# Reshaping a minibinder's interface with a DUF3800 protein

The target is a DUF3800 domain-containing protein, and the binder is a helical miniprotein of 74 residues.

Target sequence: MRIFADESGCITKSKSLGTRFFVIAFLETDEPYNVIRQFRKAKAKYIRNNNIDFDIKDEIKGSEMPYGMKKSIFESLAEKTDVKFHFKIIDNFNIIDNLRSNTALAFNYFTYLTLANIHRISTSSSKNILNVMLDDRNTSIESLNSLEDYLRIKFMIETSTVSELKTTYKDSKSKDLIQVVDLFANTVFRIARNHAQGSNTDVRNRRLLEICNIGCPHYFPRKYCNIDICK

Starting binder sequence: MSEEEKEKLRKENEELFQKLLSKLNPEDAEKLRRVYEKALGYTGSPELINYYLQPYRMAIDQGLDSETIFPGIK

Modelled complex:
């Protein structure tokens, strides 16, 4: 099974409401080639139909992409692909200082917690092989080798639920899939940030989320998080 | 890292492990004991063992429940 991961926001000691929540998002697919094709087709169709002045081959970040383009992409993915999205929302206000002060370890731990749940509920026929593709952002991951070894101990040694595990940074083959995860991560992040800032309704981003095929929401720490993304 | 530094870290790892055991009920302490032995069998690197133990320390100190600390471990 193949998992593509990206984050929105950061783990931080800041007390700003705009930085209260951090999101790690995951894309699960057995058909990465079809996901890439449908993403590119929906993006090209929207650019053409709306006379958008973007080069189709250029990355458009989720923070900058028009709502209508995101909607067209997510509709195509939901209708024409096997994509399933997963996410974890981290409440920076309610995690201990050890997690905030060692962001690489905290990110690896949150990544593991979510991957364990994805693996448990996945219907993939190849669950015994786990390939994790991550964005190559240095500030989010300080040591990919340490993450791979950590996940191997967790999945291959502790539980023996995976026979092969590999982590890789984003490459030319996976860049479009990481862009799709970025769009989703930004969607979830905006709902969470707006909630933290006193807006309990984010109609556009909640509509985008409703289109997507998603797993159950995951929060950390669960007992302190008061946001409900799925509403 | 020198061999002396590695040996010092091995002792620190053992001290950390014993401290974590003391914070757990007997059932969870046995789970941690089993997974720690498996990790020691996987690697001789004290750096990797320390890296492996830190998420357990963080989870236990955060006050997470047994299912979150030890998902899928009987």
């Amino acid at each position: 099974m193949r998992i593509f991961a990206d984050e929105s926001g950061c783990i931080t000691k800041s007390k700003s409401l705009g930085t209260r929540f951090f999101v790690i998002a995951f894309l699960e697919t057995d058909e990465p080639y079809n996901v890439i094709r449908q993403f590119r087709k929906a993006k090209a169709k929207y650019i053409r139909n709306n006379n958008i002045d973007f080069d189709i081959k250029d990355e458009i970040k989720g923070s900058e992409m028009p709502y209508g383009m995101k909607k067209s992409i997510f509709e195509s993915l939901a209708e024409k692909t096997d994509v399933k999205f997963h996410f974890k929302i981290i409440d920076n206000f309610n995690i201990i200082d050890n997690l905030r002060s060692n962001t690489a370890l905290a990110f690896n731990y949150f990544t593991y917690l979510t991957l364990a749940n994805i693996h448990r509920i996945s219907t993939s026929s190849s669950k015994n092989i786990l390939n994790v593709m991550l964005d190559d952002r240095n500030t989010s991951i300080e040591s990919l080798n340490s993450l791979e070894d950590y996940l191997r101990i967790k999945f291959m040694i502790e539980t023996s639920t995976v026979s092969e595990l590999k982590t890789t940074y984003k490459d030319s083959k996976s860049k479009d899939l990481i862009q799709v995860v970025d769009l989703f991560a930004n969607t979830v992040f905006r709902i969470a940030r707006n909630h933290a800032q006193g807006s309990n309704t984010d109609v556009r981003n909640r509509r985008l989320l409703e289109i997507c095929n998603i797993g159950c929401p995951h929060y950390f720490p669960r007992k302190y998080c008061n946001i409900d993304i799925c509403k | 890292m020198s061999e002396e530094e590695k040996e010092k870290l091995r002792k620190e790892n053992e001290e950390l492990f014993q401290k974590l055991l003391s914070k757990l009920n007997p059932e969870d302490a046995e789970k941690l004991r089993r997974v720690y032995e498996k990790a020691l069998g996987y690697t001789g690197s004290p750096e990797l063992i320390n890296y492996y133990l830190q998420p357990y320390r963080m989870a236990i100190d955060q006050g997470l429940d047994s299912e979150t600390i030890f998902p899928g471990i009987k």

The target's site is mostly helical. One side presents Leu99, Leu105 and Tyr109, bordered by the loop residues Asn94 to Ile96 and Phe220. The other mixes Tyr150, Ile153 and Ile157 with the charged Asp149, Lys154 and Glu158. The starting binder lays its third helix across both sides, with further contacts from its second helix and a loop.

All structures and effects described here are computed predictions, and none is a binding measurement. Each step mutates the parent sequence, meaning the best design so far, and is compared with it.

## Step 1: Position 42

Given valine in place of Tyr42, the binder is predicted to bind far less readily. In the parent sequence, this second-helix tyrosine hydrogen-bonds to target Asp149 and rests against Ile153 and Ile157. The variant cannot be placed reliably on the target, plausibly because valine lacks the ring's reach and its hydroxyl. Tyr42 stays.

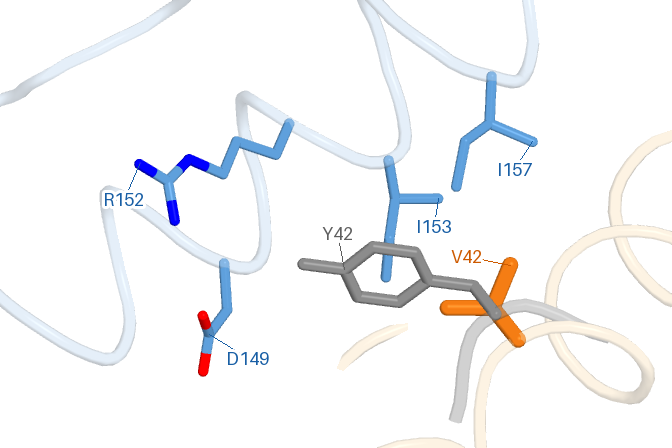
Valine (orange) in place of Tyr42 (gray), with target Asp149, Ile153 and Ile157 (blue). The close-ups each come from a single predicted structure, whose polar contacts are dashed; the text counts only contacts that most of the models share.

## Step 2: Position 48

Put simply, lysine in place of Leu48 is expected to make the binder stick less tightly. The third-helix leucine lies against target Asp149 and Ile153, whereas lysine only grazes Asp149, despite their opposite charges. Binder Tyr52 also loses its hydrogen bond to target Glu158. Nonpolar packing seems more useful here than charge, and the mutation is dropped.

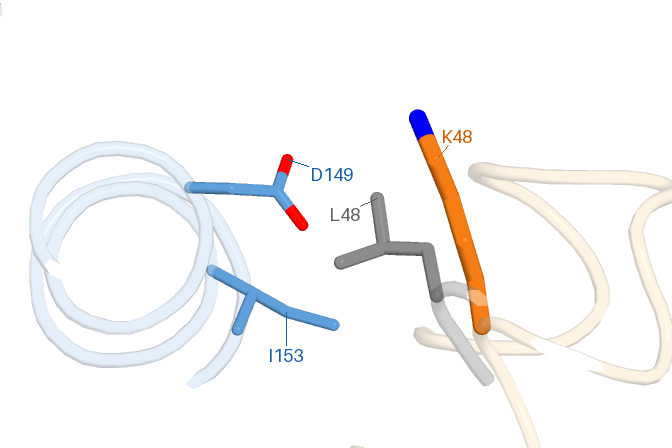
Lysine in place of Leu48, beside target Asp149 and Ile153.

## Step 3: Position 38

With glutamine in place of Lys38, the design ranks below the parent sequence in predicted binding. From the second helix, lysine leans on target Ile157 and hydrogen-bonds to the backbone of Glu158. Glutamine hardly reaches either, perhaps because it is shorter and has no charge to draw it toward the glutamate. Lys38 stays.

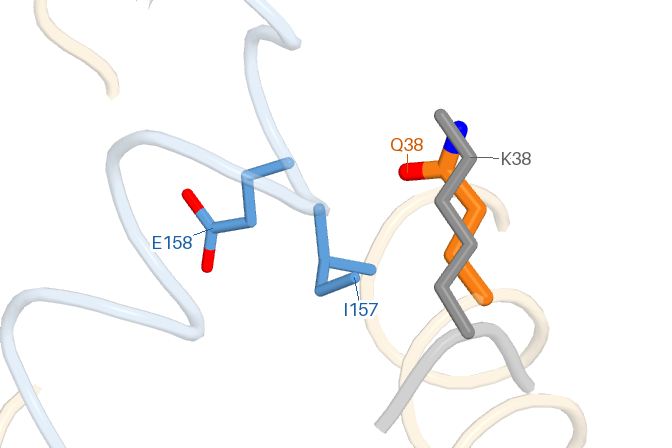
Glutamine in place of Lys38, near target Ile157 and Glu158.

## Step 4: Positions 48 and 73

The variant with phenylalanine in place of Leu48 and threonine in place of Ile73 is judged worse than the parent sequence in modelled binding. Phenylalanine keeps leucine's contacts with target Asp149 and Ile153, and loop position 73 remains marginal. Elsewhere, binder Tyr42 loses target Ile157, and binder Leu64 loses target Tyr109. The bulky ring may nudge the binder aside, but the two effects cannot be separated. Neither mutation is kept.

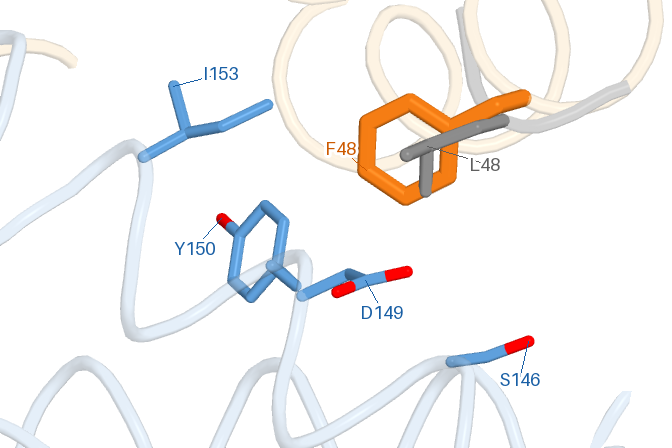
Phenylalanine in place of Leu48, with target Asp149, Tyr150 and Ile153.

## Step 5: Position 64

Carrying phenylalanine in place of Leu64, the binder is predicted to engage the target much less readily. The loop leucine nestles against target Tyr109 and Phe220. Another aromatic ring might seem a natural partner for them, yet no dependable bound arrangement emerges. The larger, flatter side chain may not fit, and Leu64 remains.

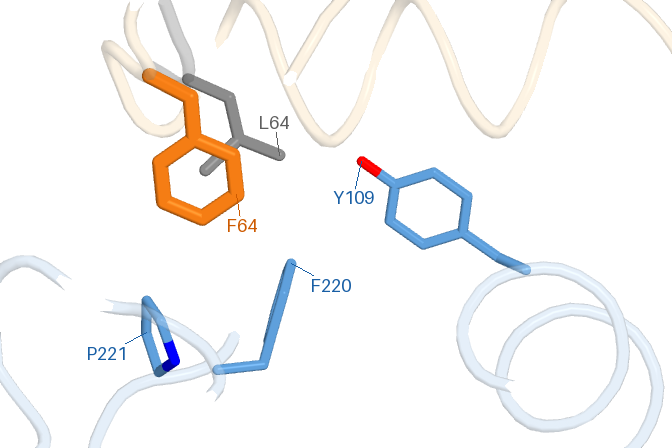
Phenylalanine in place of Leu64, with target Tyr109, Phe220 and Pro221.

## Step 6: Positions 38 and 62

Together, arginine in place of Lys38 and tyrosine in place of Gln62 make the modelled grip far looser. The third-helix glutamine hydrogen-bonds to the target backbone at Asn94 and Ile96, a pairing that tyrosine would struggle to copy. Arginine keeps lysine's charge near target Glu158 but has a broader tip. The variant's placement is too uncertain to show what changes, and both mutations are discarded.

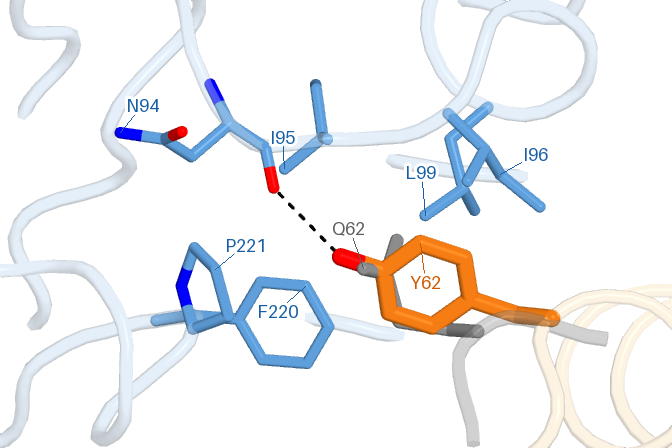
Tyrosine in place of Gln62, with target Asn94, Ile96 and Phe220.

## Step 7: Positions 25 and 48

With serine in place of Asn25 and isoleucine in place of Leu48, the design is predicted to outrank the parent sequence as a binder. Loop position 25 has no lasting target contact before or after. Isoleucine keeps target Asp149 but gives up Ile153, and binder Lys38 loses its hydrogen bond to the target backbone. These contacts do not explain the gain, and neither mutation can be credited alone. Both enter the parent sequence.

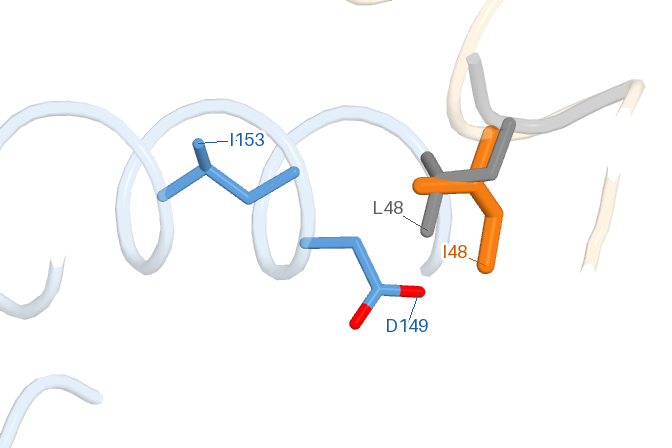
Isoleucine in place of Leu48, beside target Asp149 and Ile153.

## Step 8: Position 35

Set against the parent sequence, the variant with leucine in place of Val35 is judged better in computed binding. Either residue reaches from the second helix to target Glu158, but binder Ile73 now settles against that glutamate too. The longer leucine may improve packing around the glutamate's nonpolar stem. The mutation is carried forward.

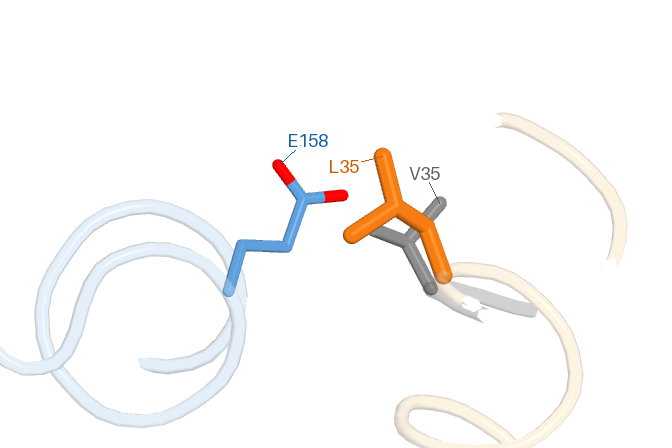
Leucine in place of Val35, next to target Glu158.

## Step 9: Position 52

Given leucine in place of Tyr52, the binder is expected to bind far less readily. This third-helix tyrosine contacts target Ile153 and Glu158 and donates a hydrogen bond to the latter. With leucine, the binder finds no convincing position, which suggests that a smaller, purely nonpolar group cannot serve this mixed surface. Tyr52 stays.

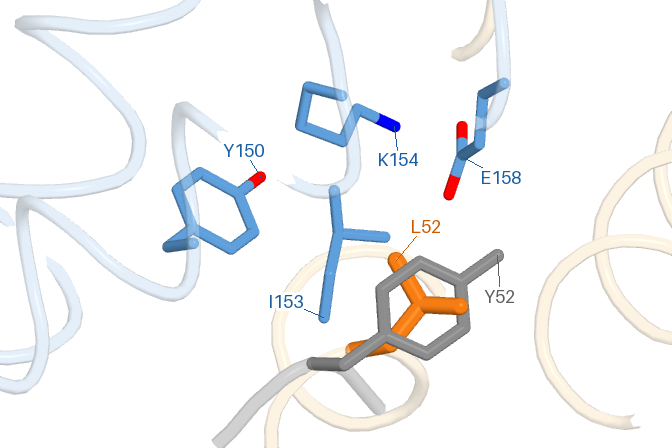
Leucine in place of Tyr52, with target Ile153, Lys154 and Glu158.

## Step 10: Position 42

In short, glutamate in place of Tyr42 is predicted to make the binder hold far less tightly. As with valine, no reliable complex appears. Glutamate removes the ring that covers target Ile153 and Ile157, and would bring a negative charge toward Asp149. The missing ring is a likely common cause, and the tyrosine is retained.

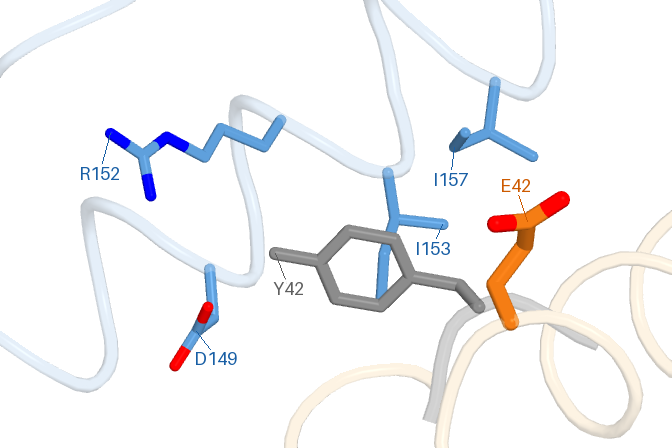
Glutamate in place of Tyr42, overlaid on the earlier design's pose, with target Asp149, Ile153 and Ile157.

## Step 11: Positions 58 and 64

With phenylalanine in place of Met58 and aspartate in place of Leu64, the design falls below the parent sequence in predicted binding. On the third helix, phenylalanine keeps target Leu99 and Leu105 and trades Asn102 for Asn98 and Tyr109. Aspartate loses target Phe220 and only brushes Tyr109. A charge probably suits that aromatic patch poorly, though either mutation could be responsible. Neither is kept.

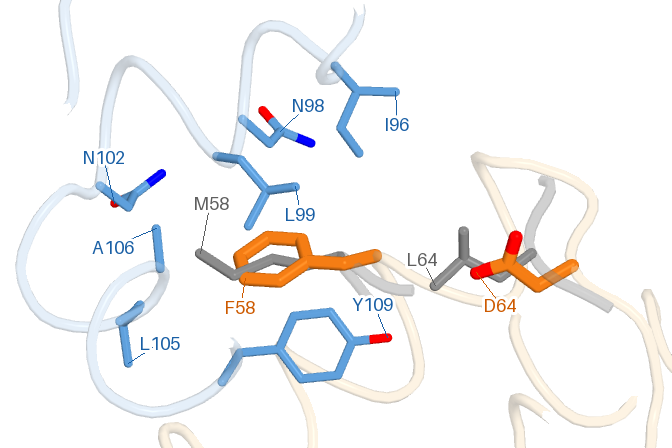
Phenylalanine in place of Met58 and aspartate in place of Leu64, with target Leu99, Leu105 and Tyr109.

## Step 12: Positions 48 and 59

The variant with lysine in place of Ile48 and isoleucine in place of Ala59 is computed to bind worse than the parent sequence. Isoleucine adds target Leu99 to alanine's contact with Tyr109, while lysine again scarcely meets Asp149. Among other shifts, binder Tyr56 loses its hydrogen bond to target Glu158. Step 2 makes lysine a suspect without clearing isoleucine, and both are dropped.

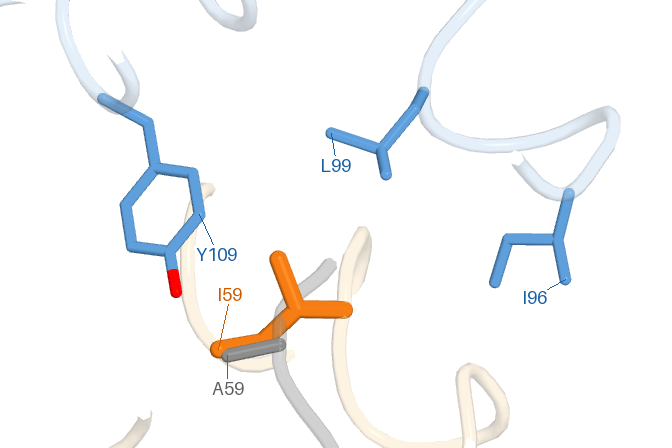
Isoleucine in place of Ala59, with target Ile96, Leu99 and Tyr109.

## Step 13: Position 62

Bearing valine in place of Gln62, the binder is predicted to bind much less readily. Valine still touches target Ile96, but loses Ile95, Phe220 and both hydrogen bonds to the target backbone. Binder Ala59 and Leu64 also part from target Tyr109. The glutamine's amide appears to pin this end of the helix to the target loop, and it stays.

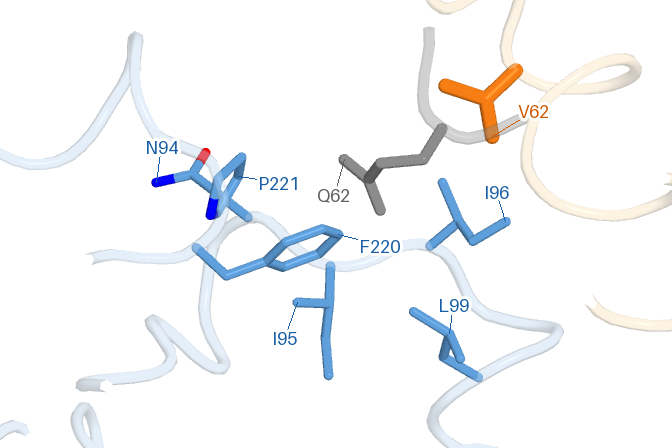
Valine in place of Gln62, with target Asn94, Ile95, Ile96 and Phe220.

## Step 14: Positions 57 and 62

Put simply, asparagine in place of Arg57 and alanine in place of Gln62 greatly loosen the predicted hold. Arginine only skims target Asn98, and asparagine makes no consistent contact. Alanine, like valine, retains just target Ile96 and has no side-chain group for hydrogen bonding. Given step 13, position 62 is the likelier cause. The parent sequence is unchanged.

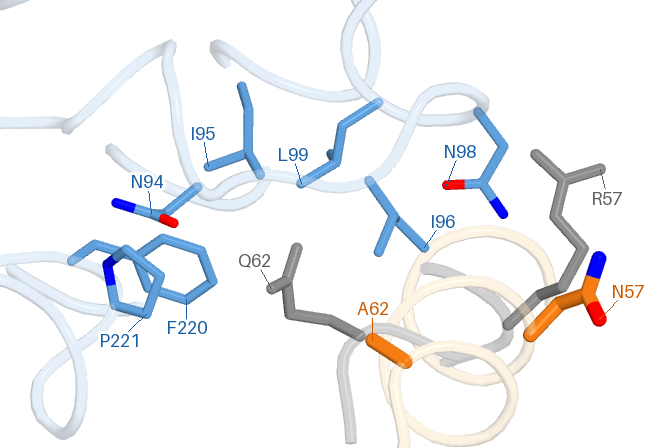
Alanine in place of Gln62 and asparagine in place of Arg57, with target Asn94, Ile96 and Asn98.

## Step 15: Position 51

With leucine in place of Tyr51, the design ranks above the parent sequence in modelled binding. The third-helix tyrosine lies against target Leu105 and Ser146, whereas leucine meets Ser146 and Tyr150. Binder Met58 gains target Asn98, while binder Ile73 leaves Glu158. A smaller nonpolar side chain may let the helix seat more comfortably. Leu51 joins the parent sequence.

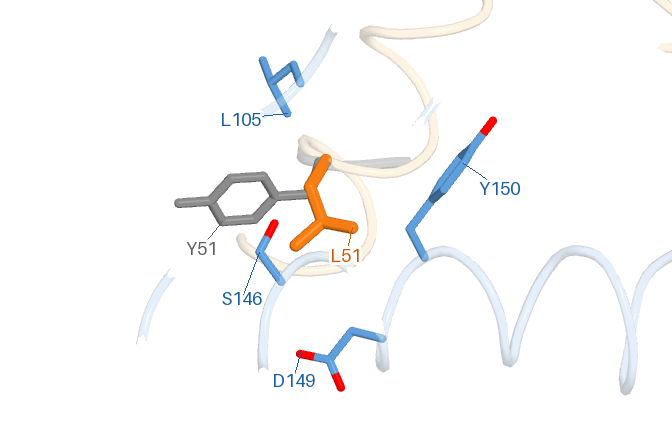
Leucine in place of Tyr51, with target Leu105, Ser146 and Tyr150.

## Step 16: Position 61

Compared with the parent sequence, the variant with serine in place of Asp61 is judged far worse in predicted binding. Both residues make only glancing contact with target Ile96, so the contacts offer no explanation. Aspartate might support the binder's own third helix or its charge balance, but that is conjecture. Asp61 stays.

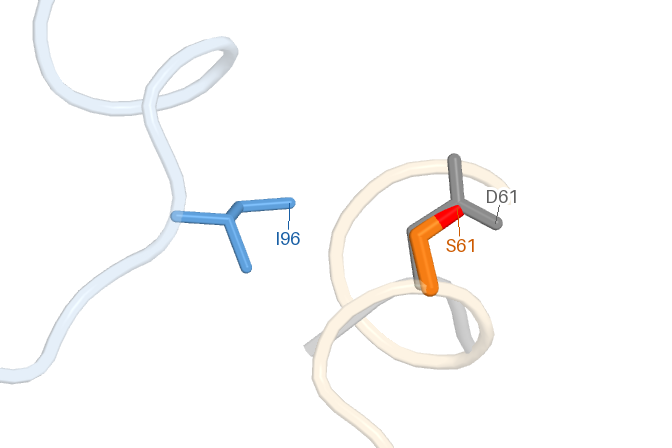
Serine in place of Asp61, near target Ile96.

## Step 17: Position 55

Given tryptophan in place of Pro55, the binder is expected to bind far less readily. The third-helix proline tucks against target Tyr109 and Tyr150. Tryptophan keeps both, adds Tyr112 and Lys154, and hydrogen-bonds to Tyr150. However, binder Leu51, Met58 and Gln62 lose target Ser146, Asn102 and Ile96, respectively, as packing partners. The large ring may gain local contact at the expense of the whole helix's fit. Pro55 remains.

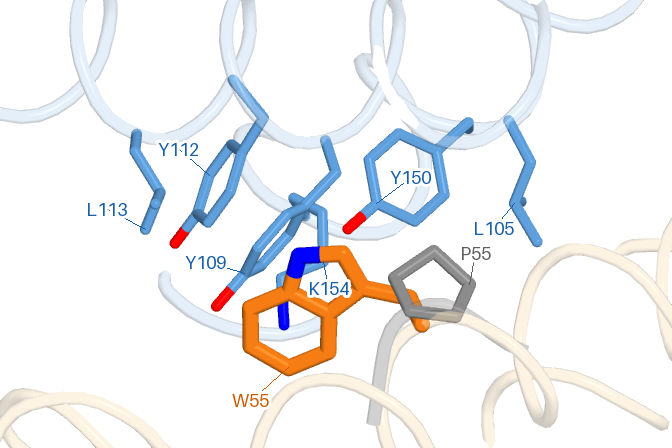
Tryptophan in place of Pro55, with target Tyr109, Tyr112, Tyr150 and Lys154.

## Step 18: Positions 52 and 55

Together, phenylalanine in place of Tyr52 and isoleucine in place of Pro55 are predicted to make the binder stick far less tightly. Phenylalanine keeps target Ile153 but loses Lys154 and Glu158, hydrogen bond included. Isoleucine preserves proline's partners. The missing hydroxyl is a plausible cause, although replacing proline could also reshape the helix. Neither mutation is kept.

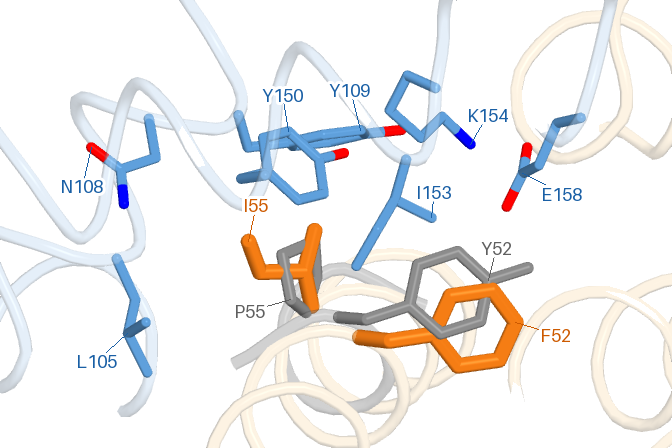
Phenylalanine in place of Tyr52 and isoleucine in place of Pro55, with target Tyr109, Tyr150, Ile153 and Glu158.

## What the predictions favor

The best design comes from step 15 and carries Ser25, Leu35, Ile48 and Leu51. It ranks far above the start in predicted binding, and its interface is modelled with confidence.

Final binder sequence: MSEEEKEKLRKENEELFQKLLSKLSPEDAEKLRRLYEKALGYTGSPEIINLYLQPYRMAIDQGLDSETIFPGIK

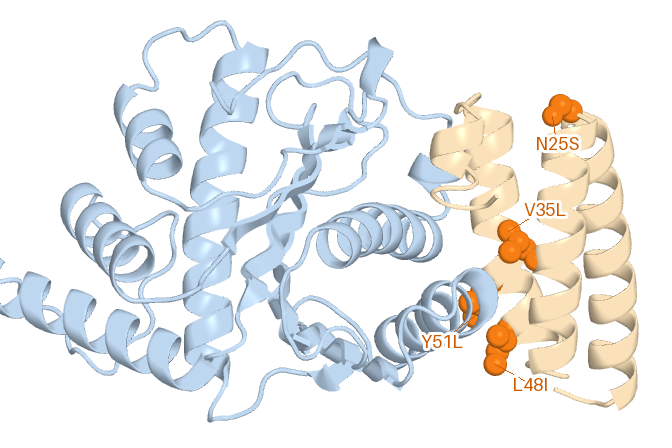
The final complex, with the target pale blue, the binder pale orange and side chains that differ from the start as orange spheres.

The predictions favor a third helix with polar anchors on both sides of the site. Binder Gln62 offers an amide to the target backbone at Asn94 and Ile96. Binder Tyr52 and Tyr56 hydrogen-bond to target Glu158, with Tyr56 also bonding to Lys154. In the second helix, Tyr42 is preferred against target Ile153 and Ile157, even though its hydrogen bond to Asp149 is absent from the final model.

Around these anchors, modestly sized nonpolar side chains fare best: leucine at binder positions 35, 51 and 64, proline at 55, and isoleucine at 48, which was adopted together with Ser25. Binder Met58 and Ala59 cover the target's Leu99, Leu105 and Tyr109 patch, though neither was varied alone. Lys38 and Asp61 are also worth keeping, despite little contact in the final model.

The predictions disfavor lysine at 48, bulky rings at 55 or 64, probably a negative charge at 64, and the loss of Tyr42, Tyr52 or Gln62. On this target, extra contacts appear to matter less than side chains that leave their neighbors well seated.